# Designing a nanobody against a LytTr domain

How does a binder hold a surface that mixes greasy side chains with charges and exposed backbone? Covering the greasy parts is favorable, but any polar group buried along with them loses its water and needs a new partner. That is the problem at this site on a LytTr DNA-binding domain-containing protein from Bacillaceae. All structures here are modelled, and the binding effects are predicted from them rather than measured.

The target sequence: MPVPYEEVMFLEAHNRKTWVQSERGTGTHKFTLSEVEFHLPEEMFLRCHRSYIINVNYIVEIQPDSHSTFLLVMKDGTKIPVSQTYASQFRRILSF

The starting nanobody: EVQLVESGGGLVQPGGSLRLSCAASGVTPRFAFMGWFRQAPGKGREFVATHLRLIRGSRTNYADSVKGRFTISRDNAGNSVYLQMNSLRAEDTAVYYCLFFTFDPANPSGFDFYWGQGTQVTVSS

Structure prediction before any mutation:
Amino acid sequence: MPVPYEEVMFLEAHNRKTWVQSERGTGTHKFTLSEVEFHLPEEMFLRCHRSYIINVNYIVEIQPDSHSTFLLVMKDGTKIPVSQTYASQFRRILSF
Amino acid sequence: EVQLVESGGGLVQPGGSLRLSCAASGVTPRFAFMGWFRQAPGKGREFVATHLRLIRGSRTNYADSVKGRFTISRDNAGNSVYLQMNSLRAEDTAVYYCLFFTFDPANPSGFDFYWGQGTQVTVSS
Repeated sequence: MPVPYEEVMFLEAHNRKTWVQSERGTGTHKFTLSEVEFHLPEEMFLRCHRSYIINVNYIVEIQPDSHSTFLLVMKDGTKIPVSQTYASQFRRILSF
Repeated sequence: EVQLVESGGGLVQPGGSLRLSCAASGVTPRFAFMGWFRQAPGKGREFVATHLRLIRGSRTNYADSVKGRFTISRDNAGNSVYLQMNSLRAEDTAVYYCLFFTFDPANPSGFDFYWGQGTQVTVSS
């Protein structure tokens, strides 16, 4: 089912599948997160964890988690970790 | 040390309006994420309105329960955030907190959260 990029909230890798969470529901993608990442608009999507790519337009909250991670709360309430490996890349898309 | 101070709370009748302010004091980096959160007695803290600064532009988000009634804004200097609350309801009664998030300028992987002390909003006849 084709879903416009603007409606995709995040992608998740689990059970050997790439899950796509959107405003229209849950779907799957045949490519891995690493493969999909190259095709997504860089200004809209960010790899924030080995298992997650998020759409920055659907972040509603940033919460503390530990000294080395923080959580993104997405519009649907899902909490997605930003691991230390990806934190500096996440910093680069923010305006200070 | 950075401190956030909320102001503008008070007692108001249903249907009324209040404007909350949150100001950072001290020498602080500019903040990438700012938000308003609230906590009613006996409940957990919930998000109300958020403002996220991205290189390609800013985004605002609202809890469904306040959408169309509340407006978040910030000043151009970036160290104050506001919440305009219109058409207030009894369910909006809570302590309102601001939250600021930024990365540590000295440590590229470091980040900090700053919470205000809260301001009481009471909507009652």

Numbering runs sequentially along each chain, not by an antibody scheme. Target residues are always marked as such, and all others are the binder's. Each trial alters the working design, meaning the best so far, and its substitutions are dropped unless it improves on that design.

1. Does L52F+R59Q+F113W strengthen the binder's hold on the target? No, predicted binding gets far weaker. In the starting design, L52 in CDR2 lies against target I59 and L94, R59 meets target N57, and F113 in CDR3 covers target I62, Q63, P64 and F70. The larger side chains at 52 and 113 may crowd these surfaces, but the variant cannot be placed reliably enough to tell.

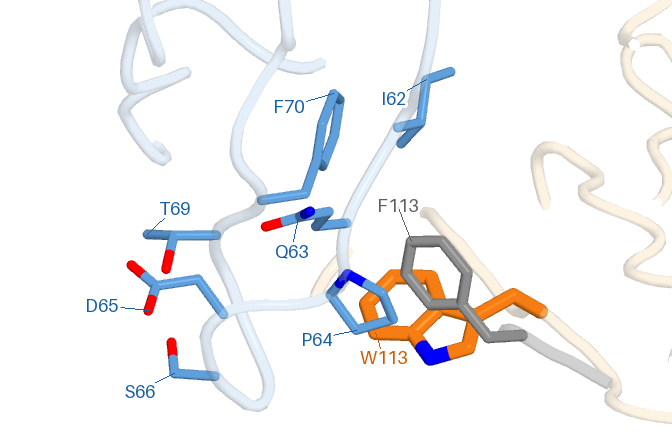
F113W near target I62, Q63, P64 and F70, with the old side chain gray, the new one orange and target residues blue. The close-ups each come from a single predicted structure, whose polar contacts are dashed; the description keeps to bonds found in a majority of the models.

2. Suppose R53S+I55K+F111L is introduced. What happens to binding? It is expected to weaken greatly. R53 and I55 in CDR2 pair their backbones with target S95 and I93, while F111 in CDR3 rests on target S68, T69 and F70. Backbone bonds can survive a side-chain change, so lost packing is a plausible cause, though no dependable structure emerges to show it.

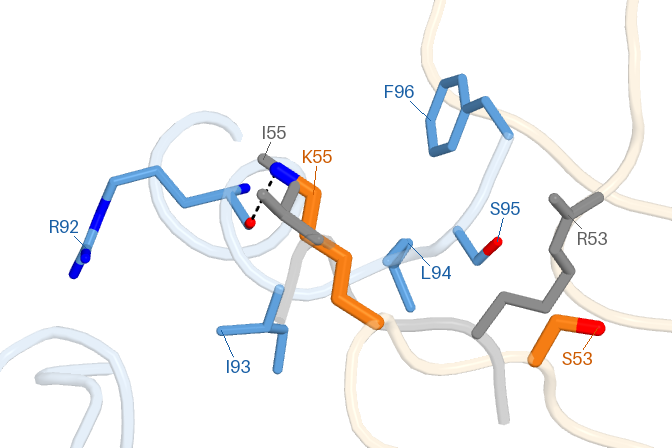
I55K and R53S beside the target stretch from R92 to F96.

3. Is A32G+F101D+P105V predicted to bind less well than the working design? Yes, much weaker binding is predicted. A32 in CDR1 touches target L94 and F96. In CDR3, F101 covers target I62 and F70, and P105 grazes target R91. The variant's placement is uncertain, but putting a charged aspartate against hydrophobic side chains is probably costly.

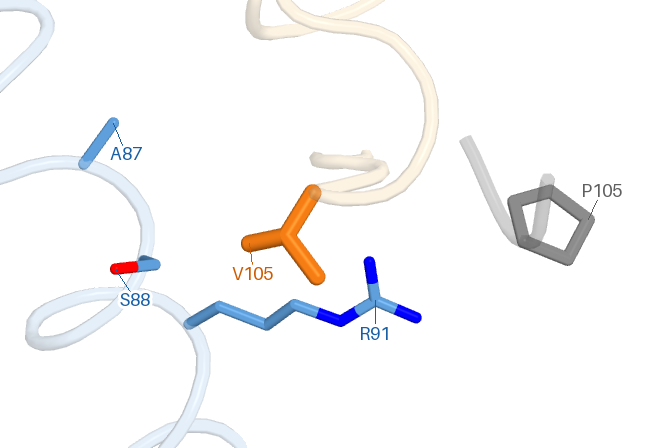
P105V laid onto the earlier design's pose, near target A87, S88 and R91.

4. Does L54Y+N107W+F113A cost us anything? Yes, much of the predicted binding is lost. L54 in CDR2 sits against target V56, and N107 in CDR3 only brushes target R91. Both grow bulkier, while alanine removes the ring at 113. With no trustworthy model of the complex, these effects cannot be separated.

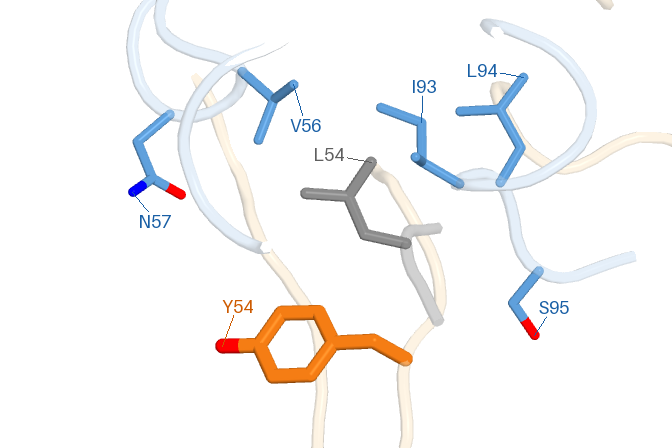
L54Y laid onto the earlier design's pose, near target V56, N57 and I93.

5. True or false: I55K+D104L+F113E is predicted to make a weaker binder. False, it is predicted to be far stronger, and it becomes the working design. K55 keeps the backbone pairing with target I93, adds a hydrogen bond to the backbone of target R92, and lies along target R92, L94 and S95. Lysine's long carbon chain and polar tip seem suited to this stretch. L104 retains a backbone bond to target R91, while E113 gives up nearly all the former ring's packing. Elsewhere, R30 gains a hydrogen bond to target S95 and L54 reaches target I93, although F101 leaves target F70. No single substitution earns the credit, and I55K also appears in the unsuccessful trial 2.

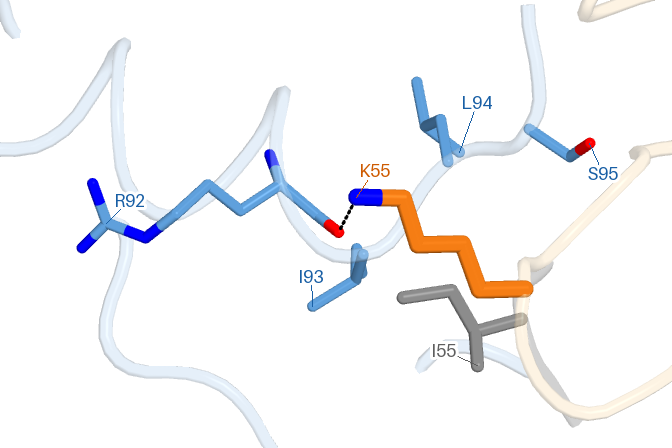
I55K beside target R92, I93, L94 and S95.

6. Does P105D+F111S+D112E tighten the new working design's grip? No, modelled binding is far weaker, and no convincing complex forms. P105 has little contact with the target and D112 has no lasting contact, whereas F111 now lies on target P64 and F70. Small, polar serine cannot cover those rings, which makes it the likeliest culprit.

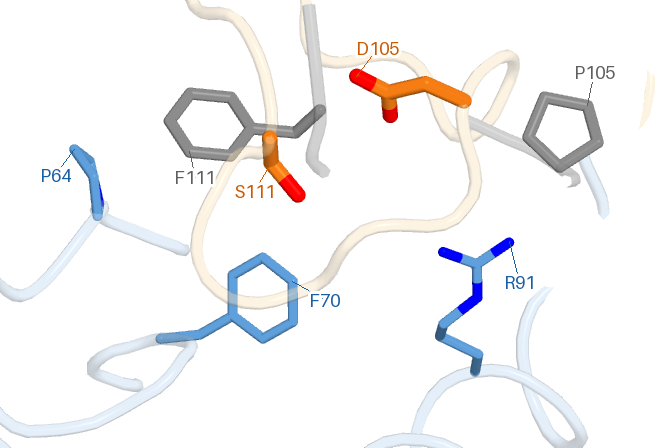
P105D and F111S laid onto the earlier design's pose, with target P64, F70 and R91.

7. Suppose we make F33L+F111S+D112E instead. How does binding respond? It is again predicted to fall steeply, with the binder's position unresolved. F33 in CDR1 contacts target V60 and E61, and leucine offers less surface there. However, the substitutions shared with trial 6 suggest that the trouble lies in CDR3.

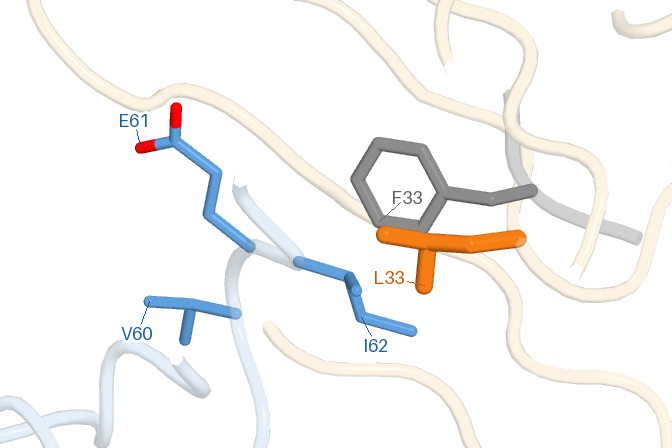
F33L next to target V60, E61 and I62.

8. Would R56S+P105D+N107D be expected to bind less well? No, comparable binding is expected, so the working design stays. D105 forms a salt bridge with target R91, but position 107 loses its backbone bond to that arginine. In CDR2, the short S56 scarcely reaches target E43, which R56 lies against. Gains and losses may cancel, and exposed salt bridges often add little because water competes for both charges.

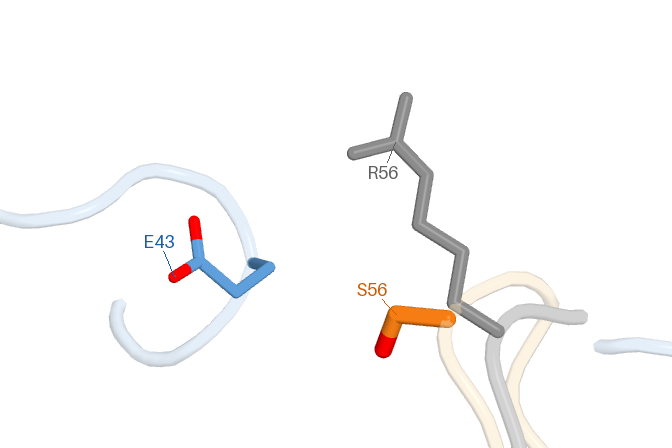
R56S opposite target E43.

9. Is there a price for R56F+F101P+E113I? Yes, computed binding drops sharply. The substitutions remove a positive charge near target E43, take the F101 ring off target I62, and make position 113 hydrophobic. Proline also restricts the backbone and could distort CDR3, though there is no reliable structure to confirm this.

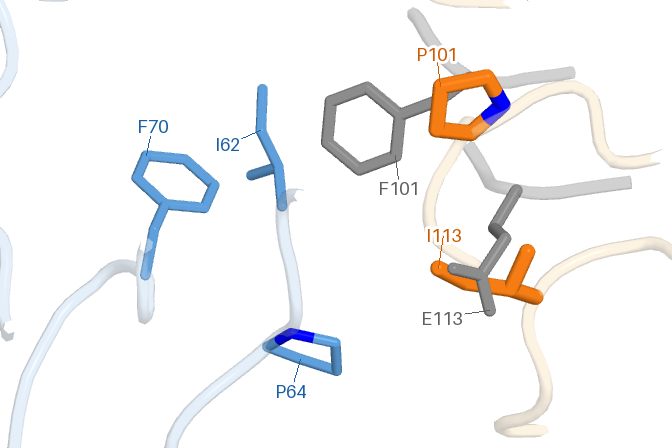
E113I and F101P laid onto the earlier design's pose, with target I62, P64 and F70.

10. True or false: A32R+T50F+R56W weakens modelled binding. True, and the predicted loss is large. T50 in CDR2 both touches target V60 and hydrogen-bonds to its backbone, and phenylalanine has no hydroxyl to offer. Arginine at 32 brings bulk and charge toward target L94 and F96, while tryptophan removes the charge facing target E43. Any of these might explain why the variant finds no clear position.

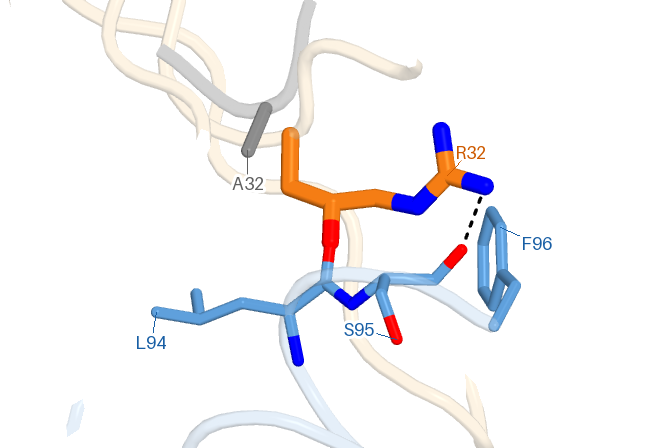
A32R beside target L94, S95 and F96.

11. Does R56S+L104D+N107D strengthen the hold? No, predicted binding stays roughly level. Positions 104 and 107 lose their backbone bonds to target R91, and S56 draws back from target E43. As in trial 8, other contacts shift: F33 gains target I62, L54 gains target L94 and K55 lies against target I93, which may compensate. Placing acids near an arginine evidently does not guarantee a salt bridge.

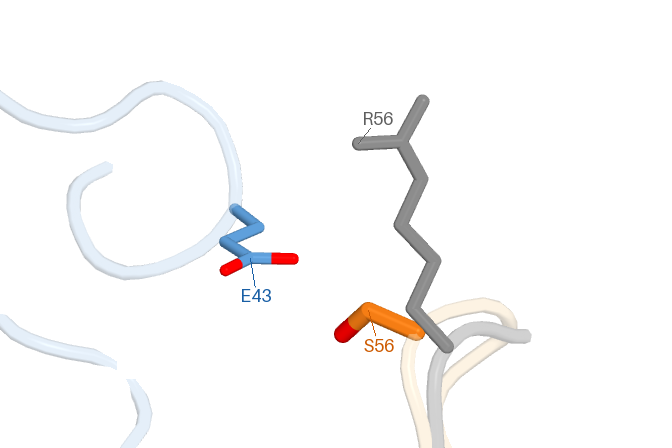
R56S with target E43.

12. Suppose F33L+N107D+F111S is introduced. What becomes of binding? It is expected to weaken severely. The substitutions affect residues that contact target V60 and E61, target R91, and target P64 and F70, respectively. Like the earlier variants carrying F111S, this one has no credible bound arrangement, adding to the suspicion that the ring at 111 matters.

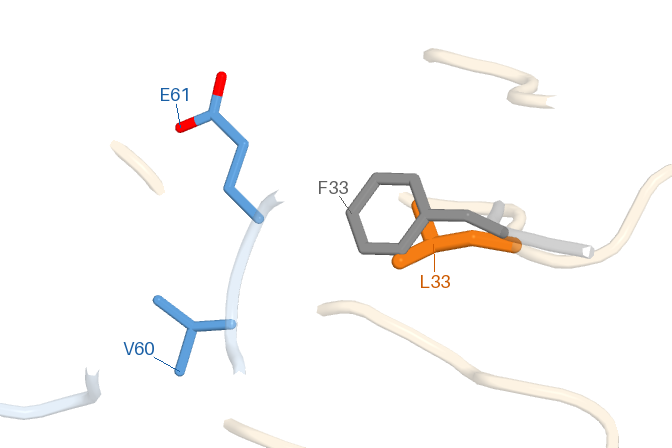
F33L laid onto the earlier design's pose, near target V60 and E61.

13. Would weaker binding be predicted for A32I+R53S+N107D? Yes, predicted binding is weaker, though less drastically so. I32 still meets target L94 and F96. S53 keeps the backbone pairing with target S95, but neither it nor K55 now packs against that serine, and position 107 loses its bond to target R91. The backbone pairing may work best with side chains supporting it.

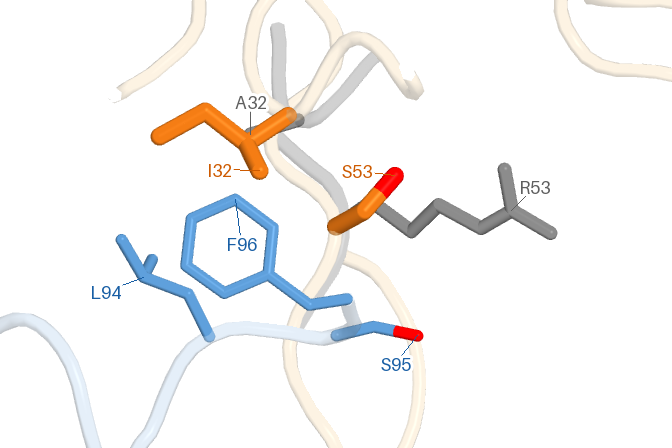
A32I and R53S alongside target L94, S95 and F96.

14. Does L104P+N107L+S109K cost us any binding? Yes, a great deal in the prediction. L104 and N107 both bond to target R91 through their backbones, and S109 skims target F70 and R91. Proline may reshape this loop, and lysine may repel the arginine, but the model is too uncertain to test either idea.

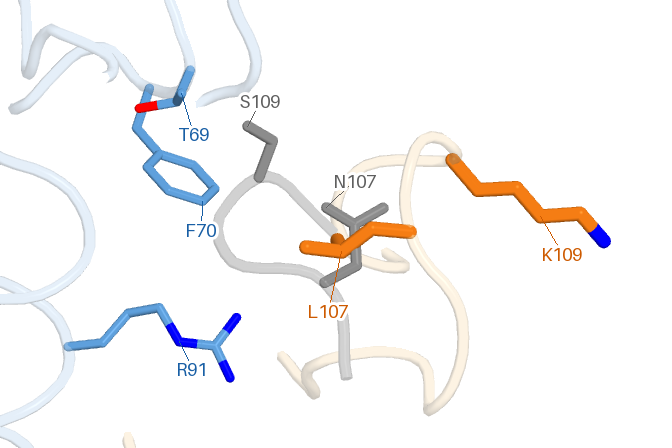
N107L and S109K laid onto the earlier design's pose, near target T69, F70 and R91.

15. True or false: K55S+P105S+S109D is expected to make a weaker binder. True, its modelled binding is far weaker. Serine is too short to follow target R92, L94 and S95 as K55 does. The other positions hardly touch the target, although losing P105 could loosen CDR3. Without a settled structure, both explanations remain inferences.

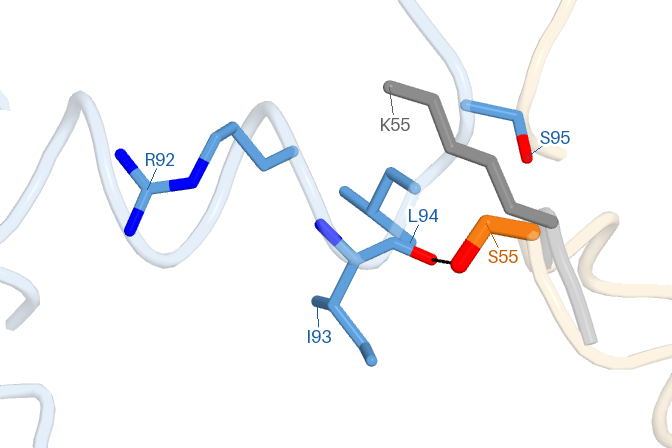
K55S beside target R92, I93, L94 and S95.

16. Does F33L+A106N+N107D strengthen the binder's hold? Yes, predicted binding improves greatly, and this becomes the working design. L33 keeps contact with target E61 but leaves target V60, N106 makes no lasting contact, and D107 retains the backbone bond to target R91. These contacts do not explain the gain. Still, trial 12 shares F33L+N107D, so the gap between the two variants comes from keeping F111, adding A106N, or both.

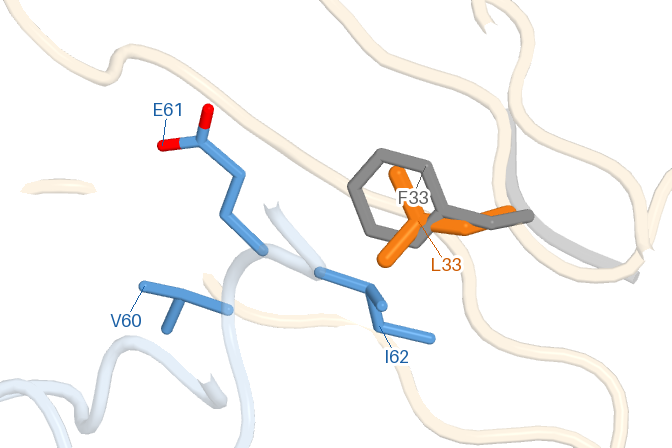
F33L with target V60, E61 and I62.

17. Suppose R30W+F101G+D107F is added. What happens to binding? It is predicted to weaken markedly, leaving no well-defined complex. R30 in CDR1 hydrogen-bonds to target S95 and rests on target F96, F101 now covers target I62 and P64, and D107 bonds to target R91. Every replacement of F101 so far accompanies a large loss, which suggests its ring matters, though it is never changed alone.

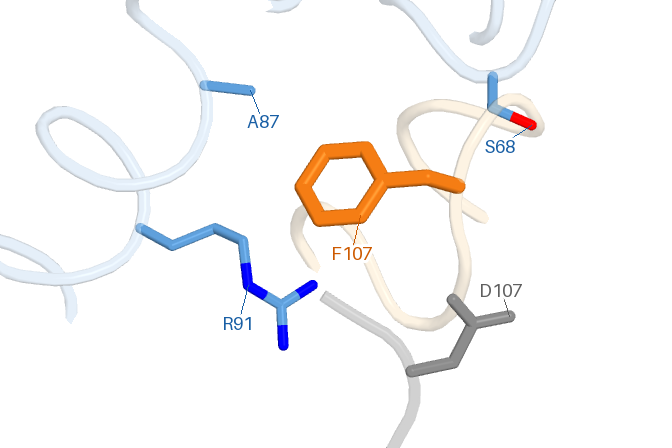
D107F laid onto the earlier design's pose, near target S68, A87 and R91.

18. Would R30V+P108Y+E113V be expected to bind less well than the working design? Yes, far weaker binding is expected. Y108 keeps the backbone bond to target R91 and adds packing against it, and V113 touches target P64 as E113 now does. However, V30 loses the hydrogen bond to target S95 and most contact with target F96, while F101 slips off target P64. These losses appear to outweigh the new tyrosine contact.

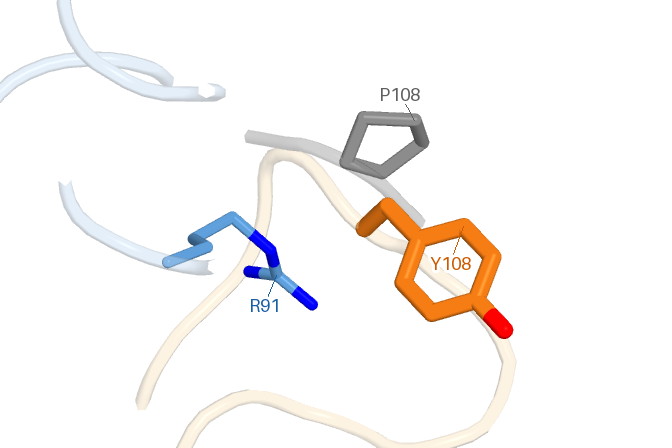
P108Y beside target R91.

The best design overall comes from trial 16. It carries F33L+I55K+D104L+A106N+N107D+F113E and is predicted to bind far better than the start, with a confidently modelled interface.

Its sequence: EVQLVESGGGLVQPGGSLRLSCAASGVTPRFALMGWFRQAPGKGREFVATHLRLKRGSRTNYADSVKGRFTISRDNAGNSVYLQMNSLRAEDTAVYYCLFFTFLPNDPSGFDEYWGQGTQVTVSS

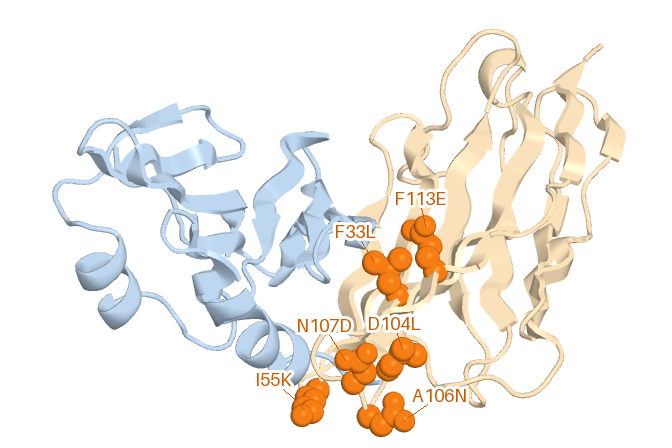
The whole final complex, with the target pale blue, the binder pale orange and side chains that differ from the start as orange spheres.

What does this target want from a binder? The predictions favor hydrophobic cover combined with hydrogen bonds to its exposed backbone. In CDR3, that means aromatic rings: F101 on target I62 and P64, F111 on target P64 and F70, and F103, which is never varied, among target F70, F90, R91, L94 and F96. In CDR2, it means leucines at 52 and 54, a small hydrogen-bonding threonine at 50, and long R53 and K55 side chains supporting the backbone pairing with the target's C-terminal end. R30 and a small residue at 32 hold that same end.

The predictions also favor a CDR3 loop that offers its backbone to target R91 at positions 104, 107 and 108. L33, N106 and E113 belong to the favored combinations, although their separate contributions are unknown. The changes to avoid, each seen only alongside others, are removing the rings at 101 and 111, shortening 30, 53 or 55, and adding bulk at 32, 50, 52 or 54.